# Reading a nanobody's interface with SUMO

The starting design is a nanobody that lays its CDR3 loop along a strand of its target, small ubiquitin-related modifier (SUMO).

Target sequence: MAEQKEEKPASTEHFSIKVKGQDGDEIVFKIKKTTPLKKLMNAYCNRQDVRFDALVFLYDGNRIQPDDTPDALGMEDNDEIDVMVHQVGGH

Starting nanobody: QVQLVETGGGLVQAGGSLRLSCAASGNNVRFDIMGWFRQAPGKQRELVAAITSGGITNYADSVKGRFTISRDNTKGSVYLQMNSLKPEDTAVYYCAALRIIDPDLEIEYWGRGTQVTVSS

The predicted pose of the binder on its target:
């Protein structure tokens, strides 16, 4: 989903994914469709200052595996990833 | 947690001026690019102005010579000085920022917007 949505002159397509936390906060990542989602998941965890295994990332209710790519999951521009806390006792 | 907060919007007569401000709440996050977008009712959102951390600016043709973008890297804030305002500048103005993690991954930050209304 190329350059029409912003001025970037890149030959490689980035698209937007909205990552929604349980508190309703939303972070928009721009990522290539061939990039493993672990890169996005790591960046999110680092921003939240939590360990990678502390969170579960869901797309359409299904847990995202680290090596999944947006292409493999059939993601489209502005699709959403939901984030939940994964720890003993819930939140 | 980073939230962009816009201030400075309002109602102004044609020919007047407004200054929009936007700052990230609660931390010292460094942004690579900051800017302003606007969206009028029934129209697509459009870039108004953008500025890099090094001070390189980019303006929409419709605002060149009238609008000036600036930023304060110490405060992590961005400003839009809007002079010689016209009714066609009426829109919701959104602050935006970009943090580049690497060539494959970027984080976009958006404010909730501030209304600018220019009366004739």
């Amino acid at each position: 989903m190329a350059e029409q949505k912003e001025e970037k002159p890149a030959s490689t397509e980035h698209f937007s994914i909205k990552v929604k936390g349980q508190d309703g906060d939303e972070i928009v990542f721009k990522i290539k469709k061939t990039t493993p989602l672990k890169k996005l998941m790591n960046a999110y965890c680092n921003r939240q200052d939590v360990r990678f295994d502390a969170l579960v990332f869901l797309y359409d209710g299904n847990r995202i595996q680290p090596d999944d790519t947006p292409d493999a999951l059939g993601m489209e521009d502005n699709d959403e990833i939901d984030v939940m806390v994964h720890q003993v006792g819930g939140h | 947690q980073v939230q962009l907060v816009e201030t400075g919007g309002g109602l102004v007569q044609a020919g007047g001026s407004l200054r929009l401000s936007c700052a990230a709440s609660g931390n010292n996050v460094r942004f690579d690019i900051m800017g302003w977008f606007r969206q009028a009712p029934g129209k697509q959102r459009e870039l108004v102005a953008a500025i890099t951390s090094g001070g390189i600016t980019n303006y929409a043709d419709s605002v060149k010579g009238r609008f000036t973008i600036s930023r304060d890297n110490t405060k992590g804030s961005v400003y839009l000085q809007m002079n010689s305002l016209k009714p066609e500048d009426t829109a919701v103005y959104y602050c935006a920022a970009l943090r580049i993690i690497d060539p494959d991954l970027e984080i976009e930050y958006w404010g909730r917007g501030t209304q600018v209304t220019v009366s004739s």

Numbering runs sequentially along each chain, without an antibody scheme. The binder's D104, E106 and E108 form backbone hydrogen bonds with target K32, K30 and V28, respectively. Binder L105 and I107 rest on target F29, while the loop's acidic side chains pair with target lysines.

All structures and outcomes here come from computer prediction, not from experiment. Each variant is compared with the incumbent, the best design so far.

## 1. V29I and E106M

Binder V29, in CDR1, has no regular target contact. E106 adds a salt bridge with target K8 to its backbone bond. What happens when both become more hydrophobic?

Prediction: The variant ranks better, and both replacements are carried forward. M106 keeps the backbone bond and trades the salt bridge for packing on target H14, while I29 grazes target R47. The added nonpolar contact may help, though neither replacement is tested alone.

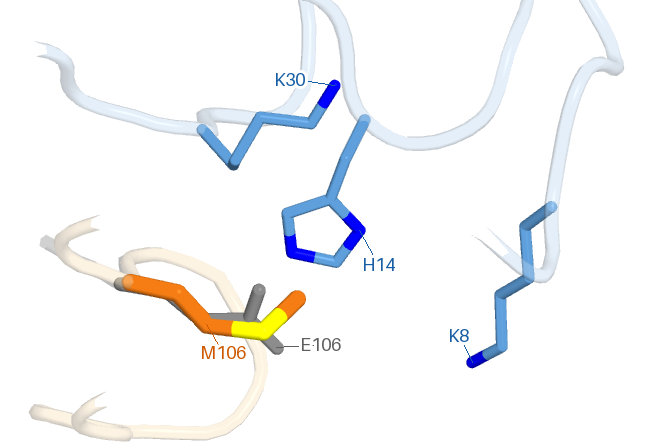
E106M near target K8, H14 and K30, with the old side chain gray, the new one orange and target residues blue. Dashes in these pictures mark polar contacts in a single prediction; the description keeps to bonds found in a majority of the models.

## 2. E108H

Binder E108 lies against target V28 and K30, its backbone bonded to V28. Can histidine do this job?

Prediction: The replacement is expected to reduce affinity sharply. No reliable pose emerges. A flexible acid probably suits the neighboring lysine better than a largely neutral ring does.

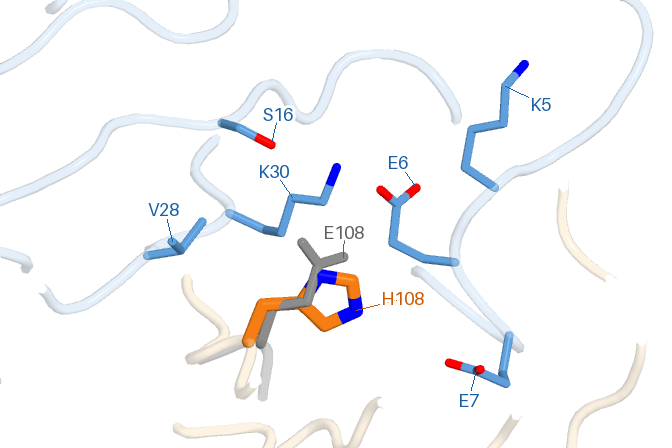
E108H near target S16, V28 and K30.

## 3. R99L

Binder R99 sits in CDR3 without consistently touching the target. Does leucine here make a difference?

Prediction: R99L is predicted to be helpful and joins the incumbent. L99 makes no regular contact either, but binder I107 now packs against target I27. The effect may be indirect, through loop shape or the removal of positive charge near a basic surface.

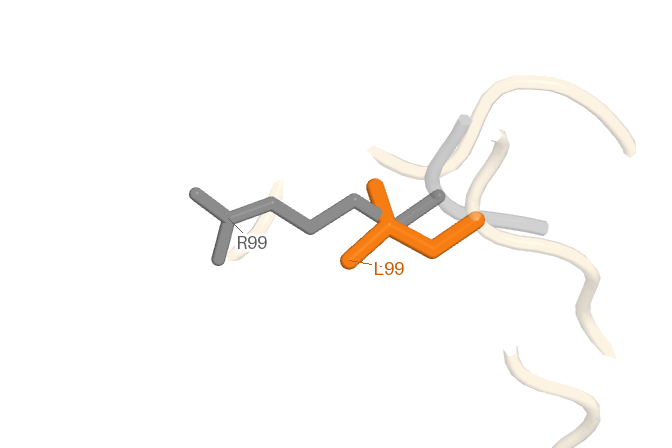
R99L, with no target residue close enough to draw.

## 4. L105I and Y109R

Binder L105 nestles among target F29, I31, K39 and L40, and Y109 hydrogen-bonds to target R47. How do an isomer and a positive charge fare?

Prediction: This variant ranks far worse. I105 loses contact with K39, R109 only brushes target E26, I27 and V28, and binder E108 loses its backbone bond to V28. Altered branching or repulsion from R47 could be disturbing the strand pairing.

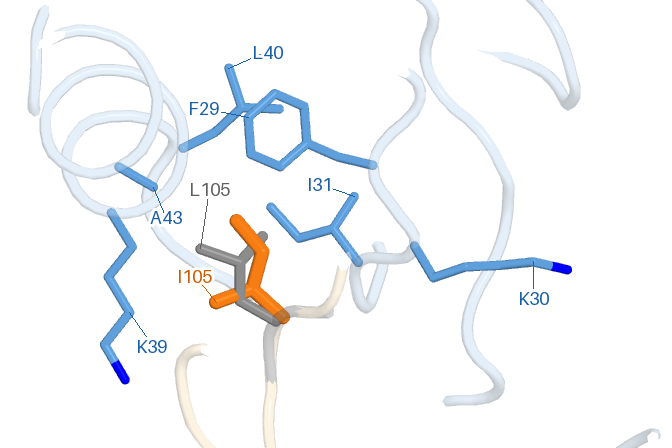
L105I among target F29, I31, K39 and L40.

## 5. D102E and L105Q

Binder D102 forms a salt bridge with target K39, which also lines the pocket holding L105. What follows from a longer acid and an amide?

Prediction: The variant is predicted to bind much more weakly, with no dependable pose. Burying glutamine's polar tip against target F29, I31 and L40 is a plausible cost, though D102E may contribute.

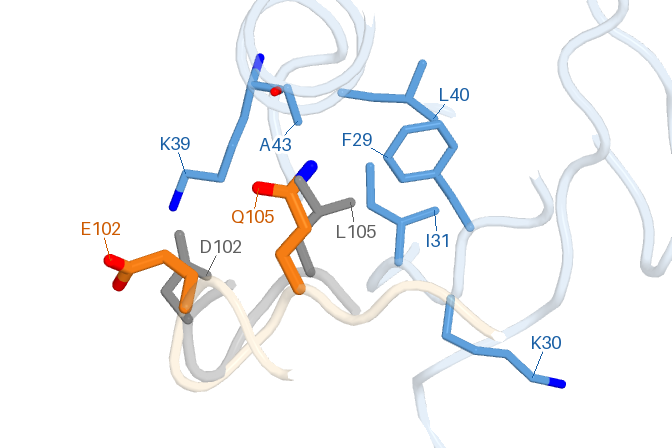
L105Q and D102E laid onto the incumbent's pose, near target F29, I31, K39 and L40.

## 6. L105D and M106T

Binder L105 touches target K39 as well as nonpolar residues, and M106 now lies on target H14 and K30. Do aspartate and threonine suit these places?

Prediction: The pair is predicted to be very harmful, and the binder cannot be placed with confidence. Even with a lysine nearby, shedding water from an aspartate in this oily pocket is probably costly. Threonine may also lack methionine's reach.

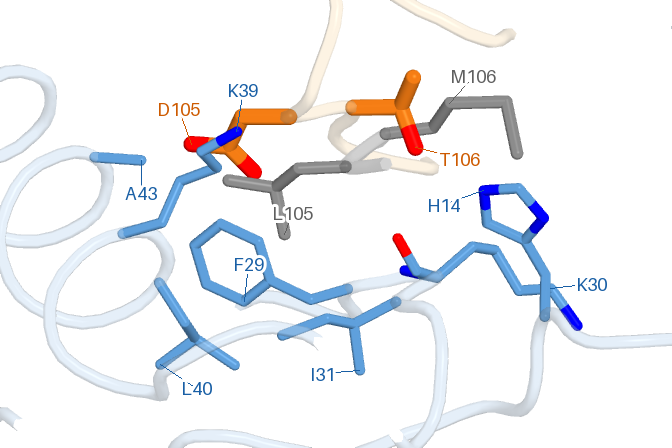
L105D and M106T laid onto the incumbent's pose, near target H14, F29, K30 and K39.

## 7. I100L and L105R

Binder I100 has no lasting target contact, whereas L105 packs between the target's strand and helix. What do leucine and a long arginine bring?

Prediction: A large drop in affinity is expected, and no convincing complex forms in the model. Arginine would put positive charge in a nonpolar pocket beside target K39, making it the likelier culprit.

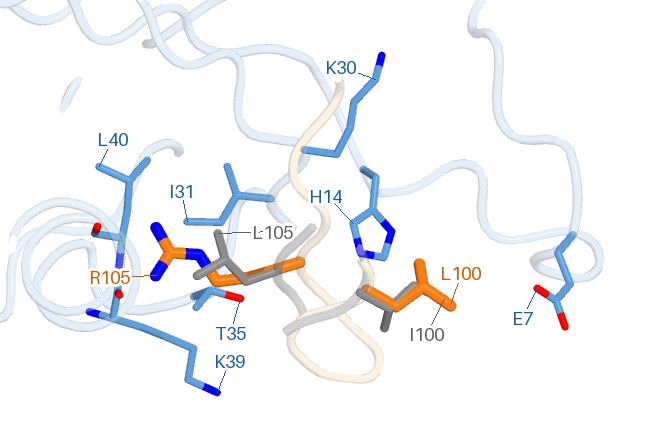
L105R and I100L laid onto the incumbent's pose, near target I31, K39 and L40.

## 8. N27E and D104V

Binder N27, in CDR1, has no stable partner. D104 touches target T35 and forms salt bridges with target K32 and K39. What if the negative charge moves from one loop to the other?

Prediction: The variant ranks worse. The pose shifts, and E27 pairs with target R47. V104 keeps the backbone bond and packs on K32, T35 and K39, but cannot form salt bridges. The new ion pair may not repay that loss.

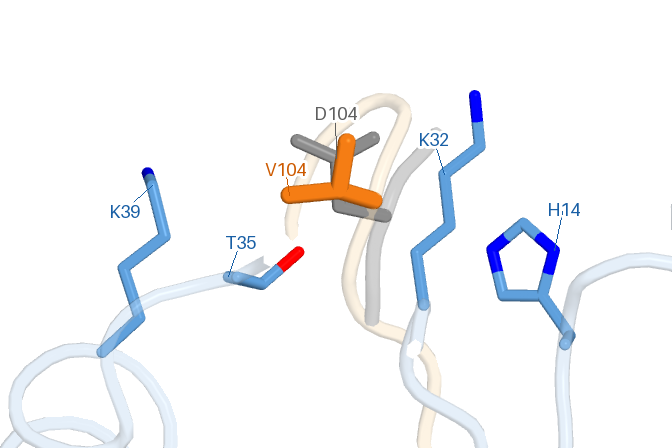
D104V beside target K32, T35 and K39.

## 9. D32V and M106R

Binder D32, in CDR1, does not regularly meet the target, while M106 covers target H14 and K30. How are valine and arginine received?

Prediction: Much weaker binding is predicted. The pose moves, yet R106 keeps methionine's partners and V32 gains none, so the contacts do not explain the drop. One possibility is that both replacements make the binder more positive opposite a lysine-rich surface.

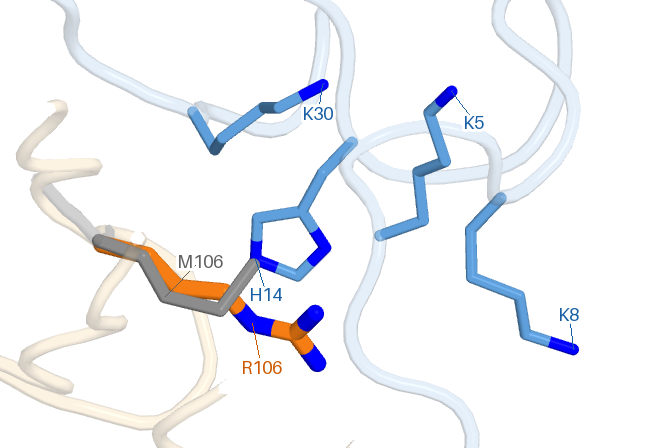
M106R near target K8, H14 and K30.

## 10. L105A

Binder L105 contacts target F29, I31, K39 and L40. Is a small nonpolar side chain enough?

Prediction: L105A alone ranks far worse, leaving no trustworthy pose. Alanine adds neither charge nor bulk, so the likely cause is an underfilled pocket. Here the loss can be assigned to position 105 itself.

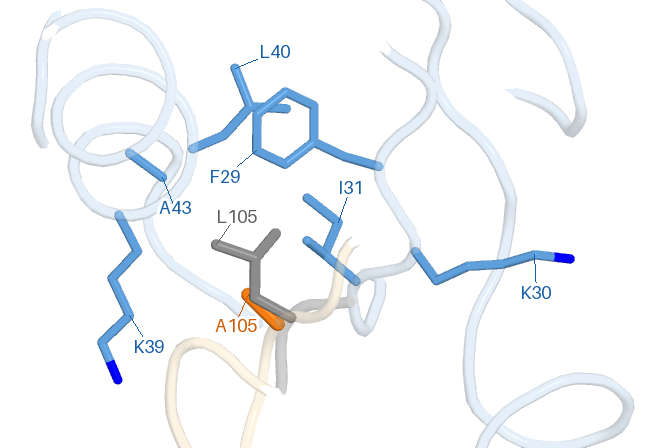
L105A facing target F29, I31, K39 and L40.

## 11. D104Y and L105W

Binder D104 pairs with target K32 and K39, next to L105 in its pocket. What do large aromatic rings do here?

Prediction: Together they are expected to reduce affinity greatly, and the model finds no secure placement. Tryptophan may be too bulky, and tyrosine gives up the negative charge. Either could be responsible.

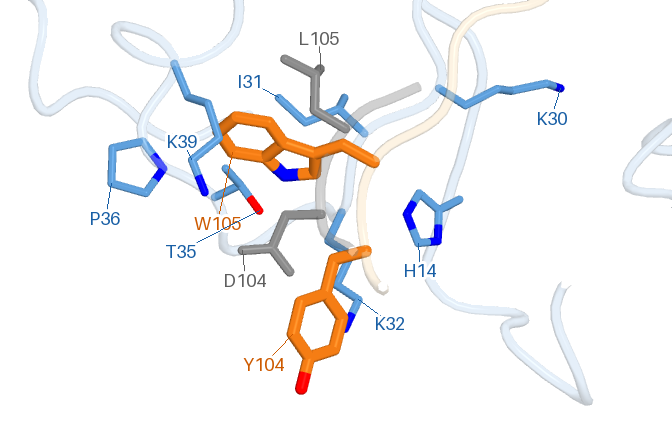
L105W and D104Y laid onto the incumbent's pose, near target I31, K32, T35 and K39.

## 12. I100V

Binder I100 has no consistent partner on the target. Does trimming it by one carbon matter?

Prediction: I100V is predicted to be harmless but no improvement, so the incumbent stays. V100 also lacks a partner. The pose shifts and binder Y109 loses its hydrogen bond to target R47, which suggests that bond is dispensable.

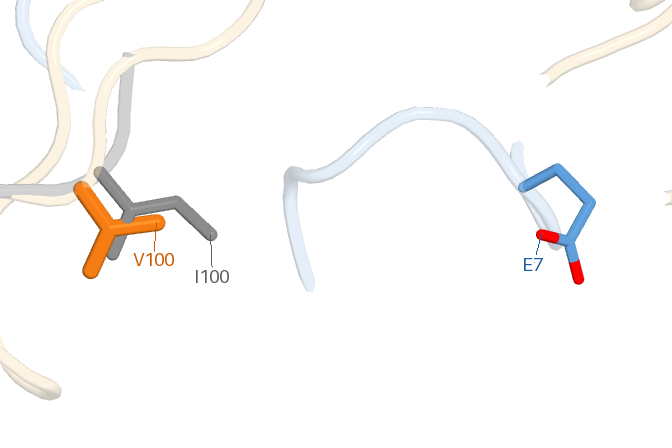
I100V near target E7.

## 13. N58E and I101L

Neither binder N58, in CDR2, nor I101, in CDR3, holds a regular target contact. What comes of glutamate and leucine?

Prediction: The ranking is essentially unchanged, and neither is kept. In a shifted pose, E58 meets target A2 and E3, while L101 skims target F29 and A43. The added contact may be offset by the like charges of E58 and E3.

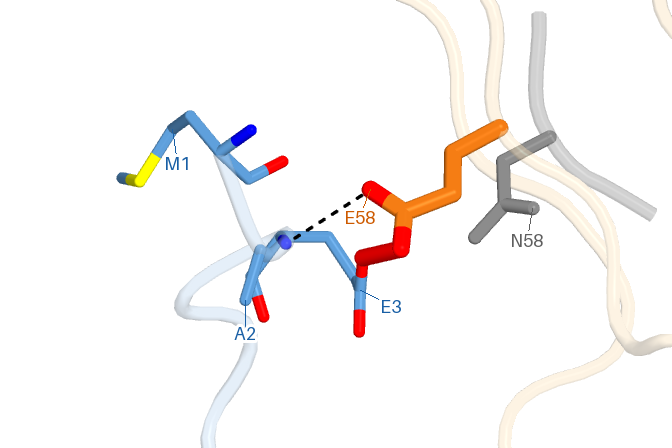
N58E beside target M1, A2 and E3.

## 14. L105F and I107F

Binder L105 and I107 share target F29, with I107 also touching target I27 and R47. How does phenylalanine at both positions compare?

Prediction: The variant ranks far worse and has no well-defined pose. Both side chains remain hydrophobic, so shape is the probable issue: rigid rings may crowd the groove and push the paired backbones apart.

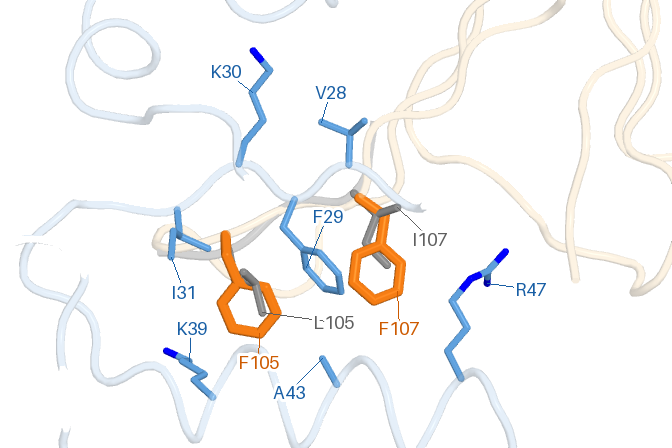
L105F and I107F near target F29, I31, K39 and R47.

## 15. A96W and D102S

Binder A96, at the base of CDR3, makes no steady contact, while D102 pairs with target K39. What results from enlarging one and neutralizing the other?

Prediction: The variant is predicted to bind more tightly and becomes the incumbent. W96 has no regular target contact, and S102 only grazes K39. As the pose shifts, binder D104 swaps its salt bridge with target K32 for packing there and gains a hydrogen bond to target T35. The loop may be better seated, but the credit cannot be divided.

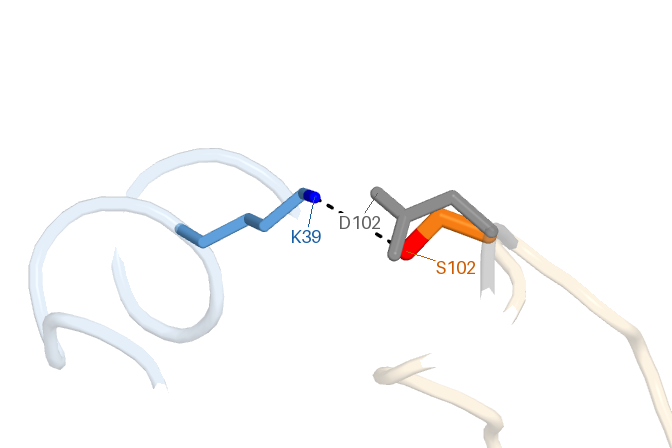
D102S beside target K39.

## 16. R30Y and N58E

Binder R30, in CDR1, has no steady partner. In the new incumbent, N58 packs on target Q4 and hydrogen-bonds to its backbone. How do tyrosine and glutamate perform?

Prediction: The pair is expected to leave affinity about the same and is not adopted. Neither new residue holds a target contact, so the link to Q4 appears to matter little.

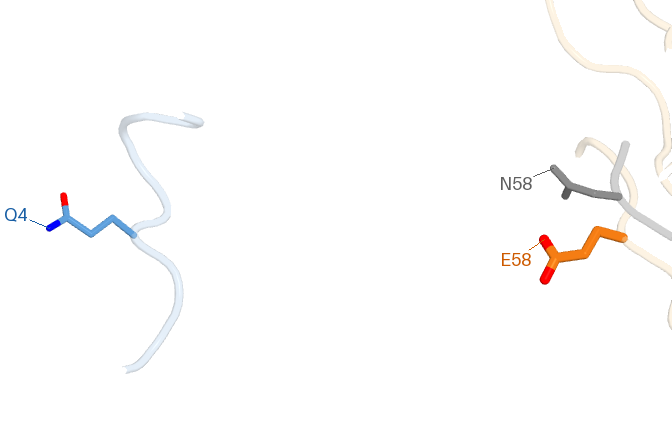
N58E near target Q4.

## 17. N58G and D104Y

Binder N58 touches target Q4, and D104 engages target K32, T35 and K39. What happens with glycine at the first site and tyrosine at the second?

Prediction: The combination is predicted to be strongly harmful. G58 loses Q4. Y104 keeps the backbone bond, packs on K32, T35 and K39 and hydrogen-bonds to K39, but the salt bridge and the hydrogen bond to T35 are gone. Since variant 16 tolerates losing Q4, D104Y is the stronger suspect, although glycine could also loosen CDR2.

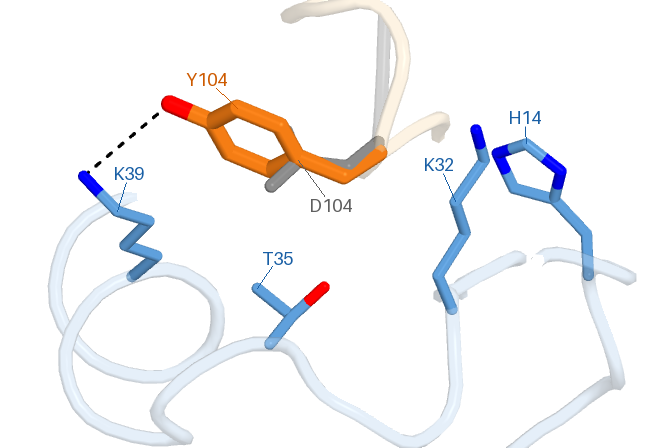
D104Y beside target K32, T35 and K39.

## What this target wants

The best design is variant 15, carrying V29I, A96W, R99L, D102S and E106M. It ranks far better than the start, and its predicted interface is moderately confident.

Final nanobody: QVQLVETGGGLVQAGGSLRLSCAASGNNIRFDIMGWFRQAPGKQRELVAAITSGGITNYADSVKGRFTISRDNTKGSVYLQMNSLKPEDTAVYYCWALLIISPDLMIEYWGRGTQVTVSS

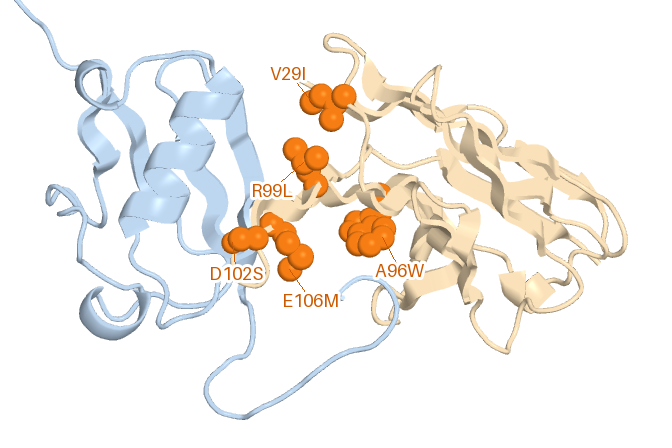
The final complex, with the target pale blue, the binder pale orange and side chains that differ from the start as orange spheres.

The predictions favor a CDR3 whose positions 104, 106 and 108 pair their backbones with the target's strand from V28 to K32. At binder position 105 they favor leucine, filling the pocket of target F29, I31, K39 and L40. Every variant altering it ranks far worse, though only alanine is tested alone. Isoleucine at binder position 107 continues that packing over target I27, F29 and R47.

Around this core, the predictions favor aspartate at binder position 104 for target T35 and K39, glutamate at 108 for target K30, and methionine at 106 across target H14 and K30. They also prefer leucine to arginine at 99, which touches target R47 in the final model. Binder positions 58 and 100 look more tolerant, and the acid at 102 can go, at least alongside A96W.

The predictions argue against resizing the side chain at 105 or making it polar, removing the acids at 104 or 108, and adding arginine along the paired segment.